Editing a minibinder against an SCP-like extracellular protein from Cyanophyceae

The binder covers a surface of the cyanobacterial SCP-like extracellular protein that is made up of loops, adjoining strands and helical segments. Histidines lie beside a hydrophobic patch, with a tyrosine-bearing loop and several charged residues nearby.

Target sequence, possibly one domain of the protein: MDLVQQVIALTNNERAKHGLRALQWNEQLFKAAQGHSQNMAHGDFFEHGDPVKRAKDQGYPSSFVGENIAAGRPTPEGVVEQWLNSPGHRANILNSDYTEIGVGHYYLENDPGRYQYKHYWTQVFGKR

Starting minibinder, 93 residues: QRRGVEVQRRGRRYRVSPAAIAEAVRDARRNPGPNGVYAANVVVEEIDLRTGRRQDINVDMAAEAPDGDDDEAFAAYLRRRLRRRLRRLLRRR

Computed backbone of the complex, before any changes:
């Protein structure tokens, strides 16, 4: 199971503990998430920007979009644990209105950026 | 401790309570990044002043902690960074 699929599985495992529906993988949200992880790595920045626009640019039909980002953690378990321990990120993971998810991961081995995170993660939620 | 952040433009306001700043400091400390850089998550209230509609948004940013374990210095730093970031959001609409 690749790293992106592992993040989705861990996210859905936590949602199941709270009686929430499993989020369905969505290709448009995935492309938005993957592109943002790449952009943060190559652009040396760590911020959301406009996740709704990024999803729309990939053809996602709704503006009901949420986003979690993280950097530095090399494993799916580590990044999901970090998000779940953060109230704002946790609220996105446990939001009952979302039905779909996309996850991106980008690894920059020789990260020349100010922060040298190497690993960049983006988790995008949606409701169609 | 007693300070939040508030910025406003053209009928939209972003507000961060003093408690949200304190929670953001604690959150950053729990999630240290490599090389001493913290990934700060701050819950910010977005208010549409025309309709009264409110919602919480997440602002994530890389934060280089000030020297030592001085949480008030870190909070002051976060307030400065948040003000700058939220003003940028106001320009985008």
């Amino acid at each position: 199971m690749d790293l992106v699929q592992q993040v989705i599985a861990l996210t859905n495992n936590e949602r199941a503990k709270h009686g929430l529906r499993a989020l369905q993988w969505n290709e448009q949200l995935f492309k938005a998430a993957q592109g943002h992880s790449q952009n943060m790595a190559h652009g040396d920045f760590f911020e959301h920007g406009d996740p709704v626009k990024r999803a729309k640019d990939q053809g996602y039909p709704s503006s009901f979009v949420g986003e979690n980002i993280a950097a530095g953690r090399p494993t799916p378990e580590g990044v999901v644990e970090q998000w779940l321990n953060s109230p704002g990120h946790r609220a996105n993971i446990l939001n009952s209105d979302y039905t779909e998810i996309g996850v991106g991961h980008y690894y920059l081995e020789n990260d020349p950026g100010r922060y040298q995170y190497k690993h960049y993660w983006t988790q995008v939620f949606g409701k169609r | 401790q007693r300070r939040g952040v508030e910025v406003q433009r053209r009928g939209r306001r972003y507000r961060v309570s003093p408690a949200a700043i304190a929670e953001a400091v604690r959150d950053a400390r729990r999630n240290p990044g490599p090389n001493g850089v913290y990934a700060a998550n701050v819950v910010v209230e977005e208010i549409d002043l025309r309709t009264g509609r409110r919602q919480d948004i997440n602002v994530d940013m890389a934060a280089e902690a000030p020297d030592g374990d001085d949480d008030e210095a870190f909070a002051a730093y976060l307030r400065r960074r948040l003000r700058r970031r939220l003003r940028r959001l106001l320009r985008r609409r």

At the start, the binder's third and fourth strands meet target F46, H48, I69, S86, G88, H89, Y115 and Y117. Its first helix lies against target S86 and P87, and its second pairs with target E47. All structures and binding outcomes described here are computed, not measured. Each trial edits the best design so far, called the reference, and is compared with it.

Trial 1. The edit is A to G at position 62, in the fourth strand, where alanine rests against target Y115 and Y117. Predicted affinity is lower, and the starting design remains the reference. The variant cannot be placed reliably on the target. Glycine probably costs both the methyl contact with the rings and some strand rigidity.

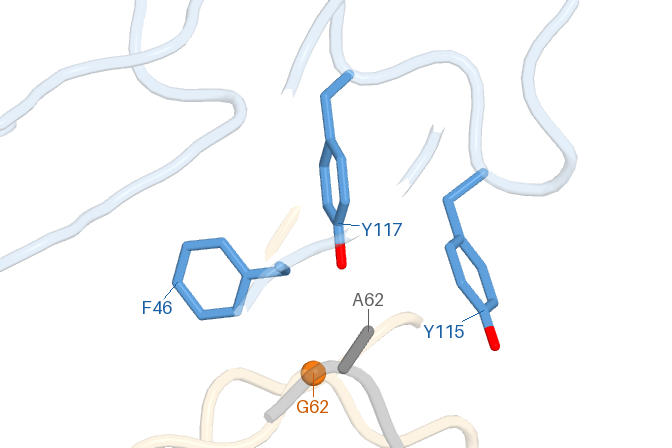
A to G at position 62, with the old side chain gray, the new one orange, and target F46, Y115 and Y117 blue. Throughout, dashed lines are the polar contacts of just the one model drawn; the discussion ignores those that don't recur across predictions.

Trial 2. The edits are E to I at position 23 and D to S at position 60. Binder E23, in the first helix, touches target P87; binder D60, in the fourth strand, sits among target F46, H48, I69 and H89 and hydrogen-bonds to the histidines. The pair ranks far worse and is dropped. No dependable binding mode emerges, and the loss cannot be assigned to either edit.

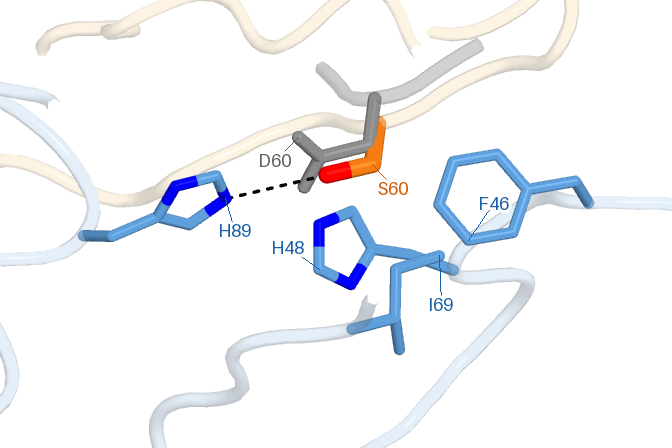
D to S at position 60, with target F46, H48, I69 and H89.

Trial 3. P to I at position 34 accompanies Y to L at position 38. The loop proline leans on target Y117, which the third-strand tyrosine only grazes. This variant is inferior by the score and is set aside. Its placement is uncertain. Losing proline may loosen the loop, or losing the aromatic ring may disturb local packing.

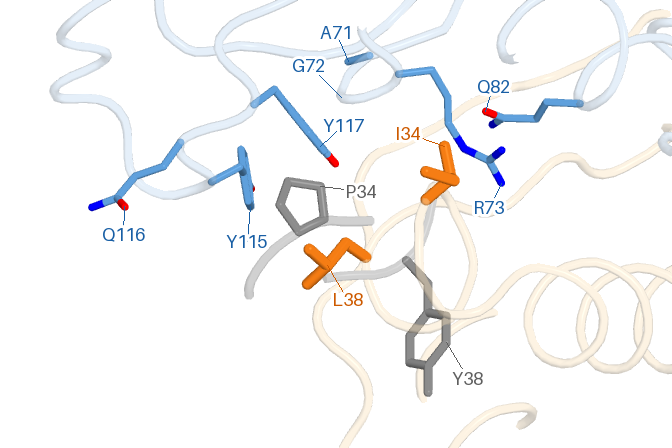
P to I at position 34 and Y to L at position 38, overlaid on the reference pose, near target R73, Q82 and Y115 to Y117.

Trial 4. This trial combines P to W at position 34 with N to S at position 58. The proline contacts target Y117, while the fourth-strand asparagine lies against target G88 and hydrogen-bonds to its backbone. Predicted affinity is much lower, and neither edit is kept. Without a trustworthy complex, a bulky loop residue and a shortened hydrogen-bonding side chain both remain possible causes.

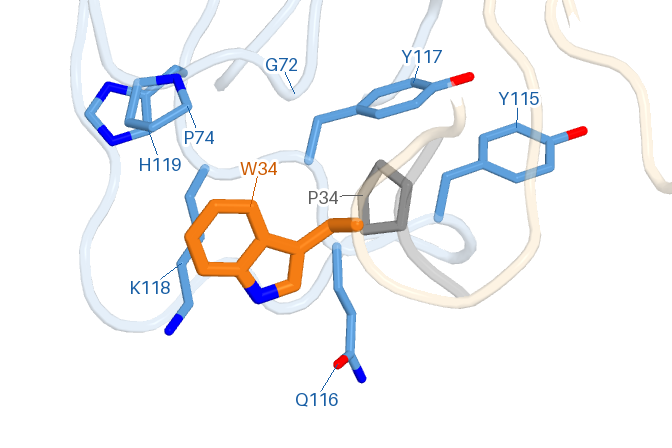
P to W at position 34, with target G72, P74 and Y115 to H119.

Trial 5. The edit is D to N at position 60, replacing the carboxylate that hydrogen-bonds to target H48 and H89 with an amide. The design ranks far worse and is discarded. Its contacts cannot be established. Because size hardly changes, the altered charge or pattern of donors and acceptors is the likelier cause.

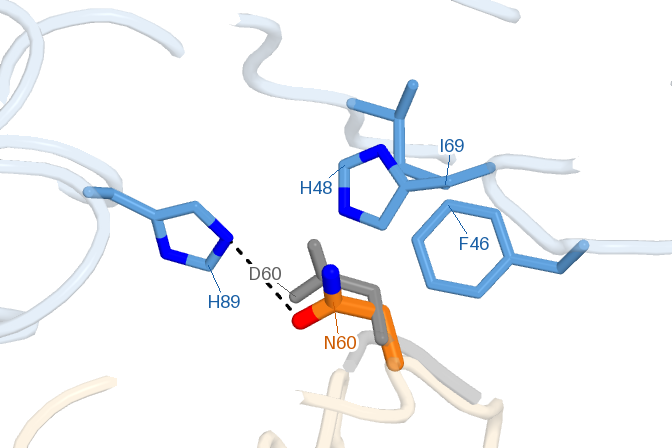
D to N at position 60, beside target F46, H48, I69 and H89.

Trial 6. N to I at position 58 puts a branched hydrocarbon where the amide bonds to the backbone of target G88. By the score the variant is far inferior, so the reference stands. No reliable interface is modelled. Isoleucine's side chain cannot hydrogen-bond, which plausibly leaves the target backbone without a partner.

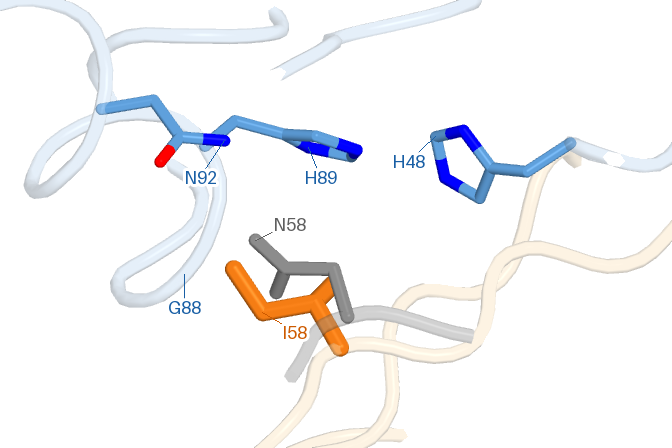
N to I at position 58, with target H48, G88, H89 and N92.

Trial 7. The same partner of target G88 receives another edit, N to D at position 58. Predicted affinity is far lower, and the edit is dropped. The binding geometry is unresolved. Aspartate has asparagine's shape but is charged and lacks its donor group, suggesting that polarity alone is insufficient here.

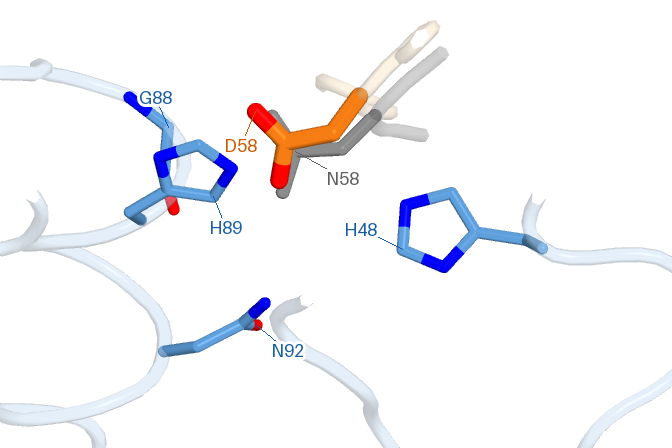
N to D at position 58, with target H48, G88, H89 and N92.

Trial 8. D to W at position 60 introduces an indole where aspartate meets target F46, H48, I69 and H89. The variant ranks much worse and is not retained. The prediction settles on no clear arrangement. Tryptophan is probably too large for this site, despite the hydrophobic neighbours.

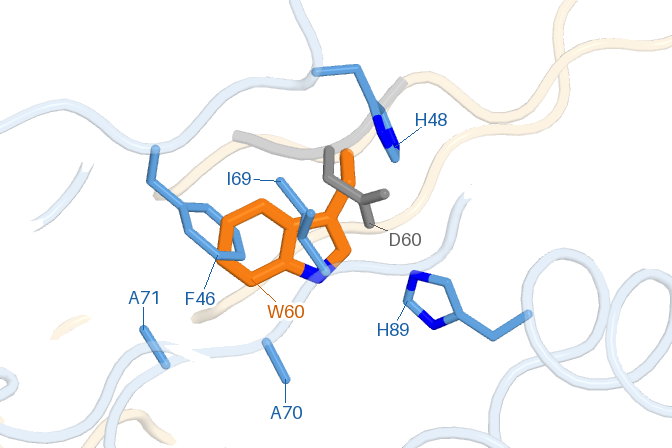
D to W at position 60, overlaid on the reference pose, with target F46, H48, I69 to A71 and H89.

Trial 9. The edit is E to V at position 6, a first-strand site with no persistent target contact. Predicted affinity is higher, and this design becomes the reference. Valine has no lasting target partner either, so contacts do not explain the gain. Its preference for strands may help the binder's fold.

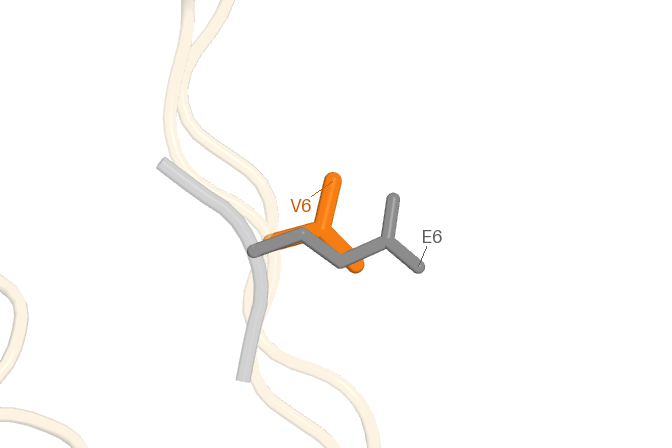
E to V at position 6, with no target residue close enough to draw.

Trial 10. D to S at position 60 is paired with R to I at position 85. The aspartate touches target F46, H48 and I69 and hydrogen-bonds to H48 and H89; the arginine, in the second helix, forms a salt bridge with target E47. The design is superior by the score, and both edits are carried forward. Binder S60 still meets target F46 and I69 and bonds to H48, but no longer to H89. Binder I85 makes no regular target contact, and binder N41 loses its hydrogen bond to target S86. These losses do not explain the improvement, and neither edit can be credited alone. Serine is evidently tolerated here, so the result of trial 2 may reflect its companion edit or the different background.

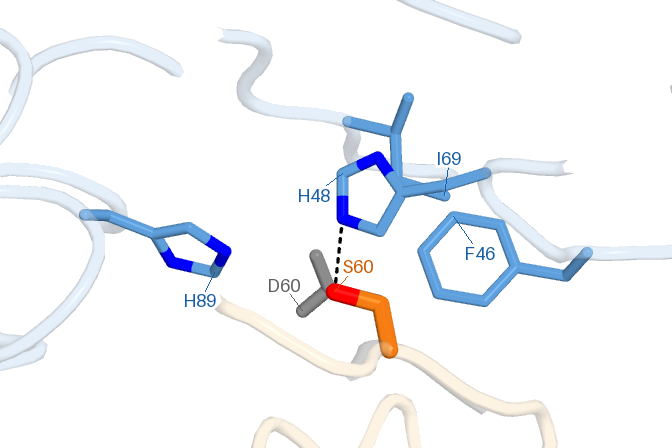
D to S at position 60, among target F46, H48, I69 and H89.

Trial 11. V to G at position 43 alters a third-strand residue that only brushes target G88. The variant ranks far worse, and valine stays. The binder's position on the target becomes uncertain. With so little direct contact at stake, a destabilized strand is a more likely explanation than lost interface packing.

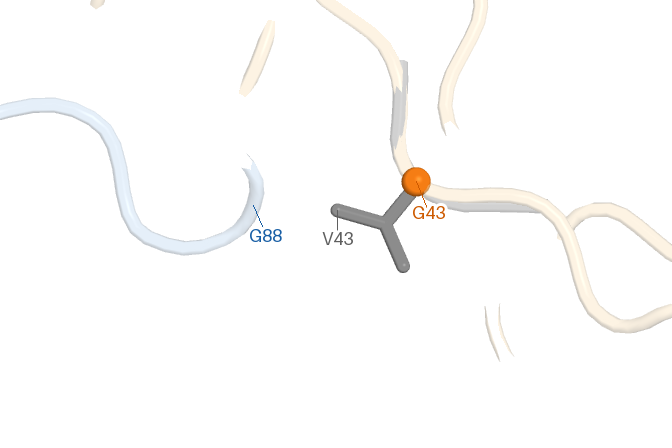
V to G at position 43, overlaid on the reference pose, near target G88.

Trial 12. The edit is N to Y at position 41, where the third-strand asparagine rests on target H89 and hydrogen-bonds to it. Predicted affinity is much lower, leaving the reference unchanged. No credible complex is obtained. The large ring may crowd the histidine while failing to replace the amide's bond.

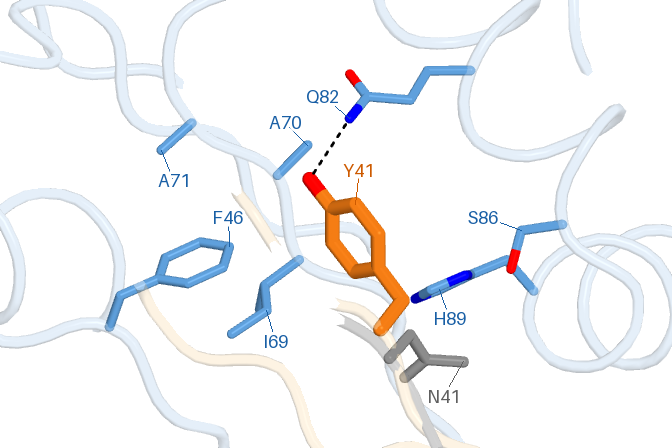
N to Y at position 41, with target F46, I69 to A71, Q82, S86 and H89.

Trial 13. N to D at position 58 is now made in the reference carrying V6, S60 and I85, whose asparagine still bonds to the backbone of target G88. It is again far inferior by the score and is discarded. The contacts are once more indeterminate. Since binder D60 is gone, repulsion between neighbouring aspartates cannot explain both results; a need for the neutral amide fits better.

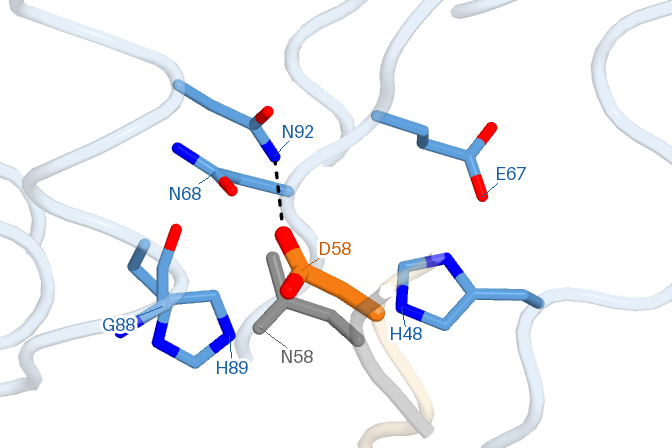
N to D at position 58, with target H48, E67, N68, G88, H89 and N92.

Trial 14. The edits are N to S at position 41 and S to L at position 60. The old asparagine bonds to target H89, and the old serine bonds to target H48 while touching F46 and I69. The pair ranks far worse and is dropped. The variant has no well-defined placement. Reduced reach at position 41 or excess bulk at position 60 could be responsible.

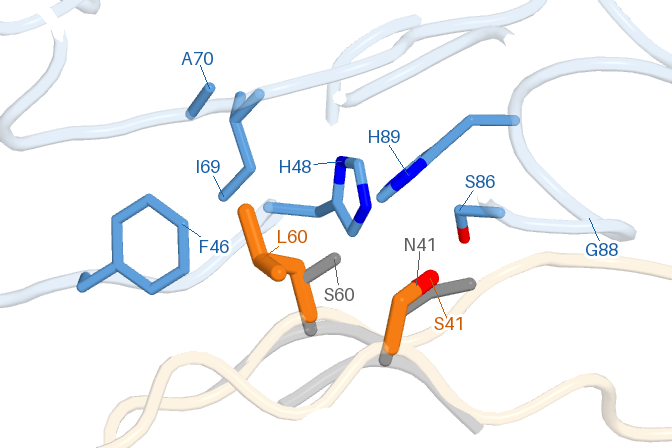
N to S at position 41 and S to L at position 60, overlaid on the reference pose, near target F46, H48, I69 and H89.

Trial 15. A to T at position 39 changes a third-strand residue lying against target F46. Predicted affinity is higher, and the edit joins the reference. Threonine keeps that contact and also reaches target Y117, which gains a hydrogen bond from the backbone of binder Y38. The branched side chain probably fills space between the aromatic rings and steadies the strand.

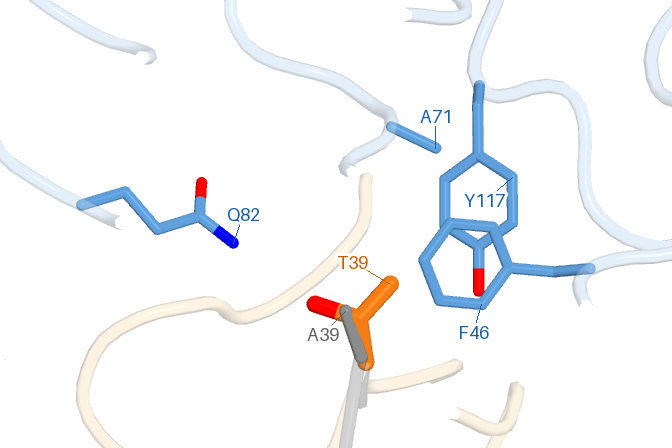
A to T at position 39, with target F46, A71, Q82 and Y117.

Trial 16. The edit is R to N at position 30, in the first helix. In the reference, this arginine hydrogen-bonds to the backbone of target N85, and its own backbone bonds to target R73. The variant is far inferior by the score and is not kept. Asparagine holds no steady contact with the target, although binder S60 gains a hydrogen bond to target H89. The shorter side chain probably cannot span the gap to N85.

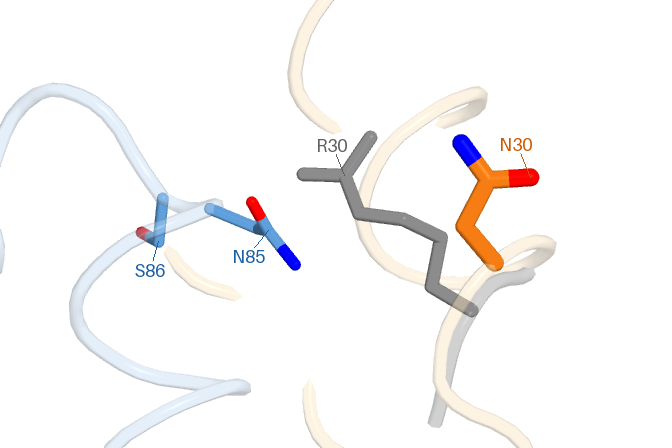
R to N at position 30, with target N85 and S86.

Trial 17. R to E at position 30 reverses the charge of the residue linking target R73 and N85. Predicted affinity is far lower, and arginine is retained. Glutamate sustains neither link, and the bond from binder S60 to target H89 again appears without compensating. Together with trial 16, this suggests that the site favors a long hydrogen-bond donor, perhaps also a positive charge.

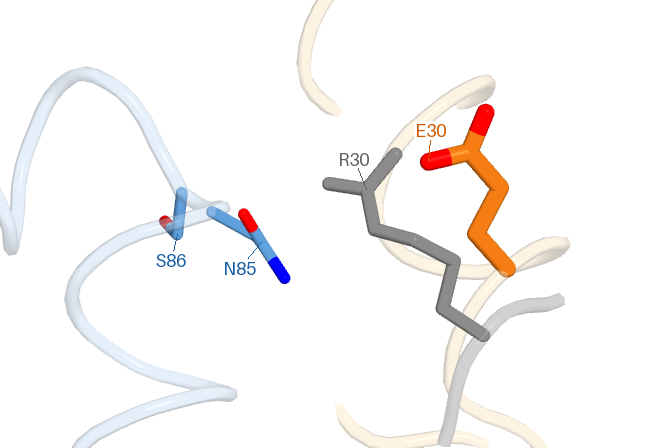
R to E at position 30, with target N85 and S86.

The best design is that of trial 15, which ranks far better than the start and has a confidently predicted interface. It carries E to V at position 6, A to T at position 39, D to S at position 60 and R to I at position 85.

Final sequence: QRRGVVVQRRGRRYRVSPAAIAEAVRDARRNPGPNGVYTANVVVEEIDLRTGRRQDINVSMAAEAPDGDDDEAFAAYLRRRLRRILRRLLRRR

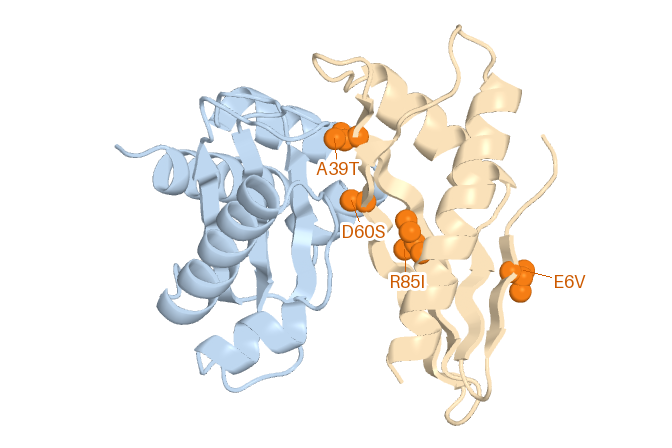
The whole final complex, with the target pale blue, the binder pale orange and side chains that differ from the start as orange spheres.

The predictions favor compact side chains on the binder's third and fourth strands. Asparagine is preferred at position 58, against the backbone of target G88, and at position 41, against target H89. Position 60 accepts aspartate or, in the final background, serine, which touches target F46 and I69, although its bond to H48 is absent from the final model. Threonine at position 39 suits target F46 and Y117, and alanine at position 62 suits target Y115 and Y117.

Outside the strands, the predictions favor arginine at position 30, reaching the backbone of target N85. The final model also has salt bridges from binder E64 to target R114 and from binder R88 to target E47, neither tested by an edit. The salt bridge from position 85 appears dispensable alongside serine at position 60, and valine is favored at position 6 without steady target contact.

By the same predictions, the choices to avoid are glycine at strand positions 43 and 62, large aromatic residues at 41 and 60, isoleucine at 58, and asparagine or glutamate at 30. Acid and amide should not be treated as interchangeable: both aspartate at 58 and asparagine at 60 sharply lower predicted affinity.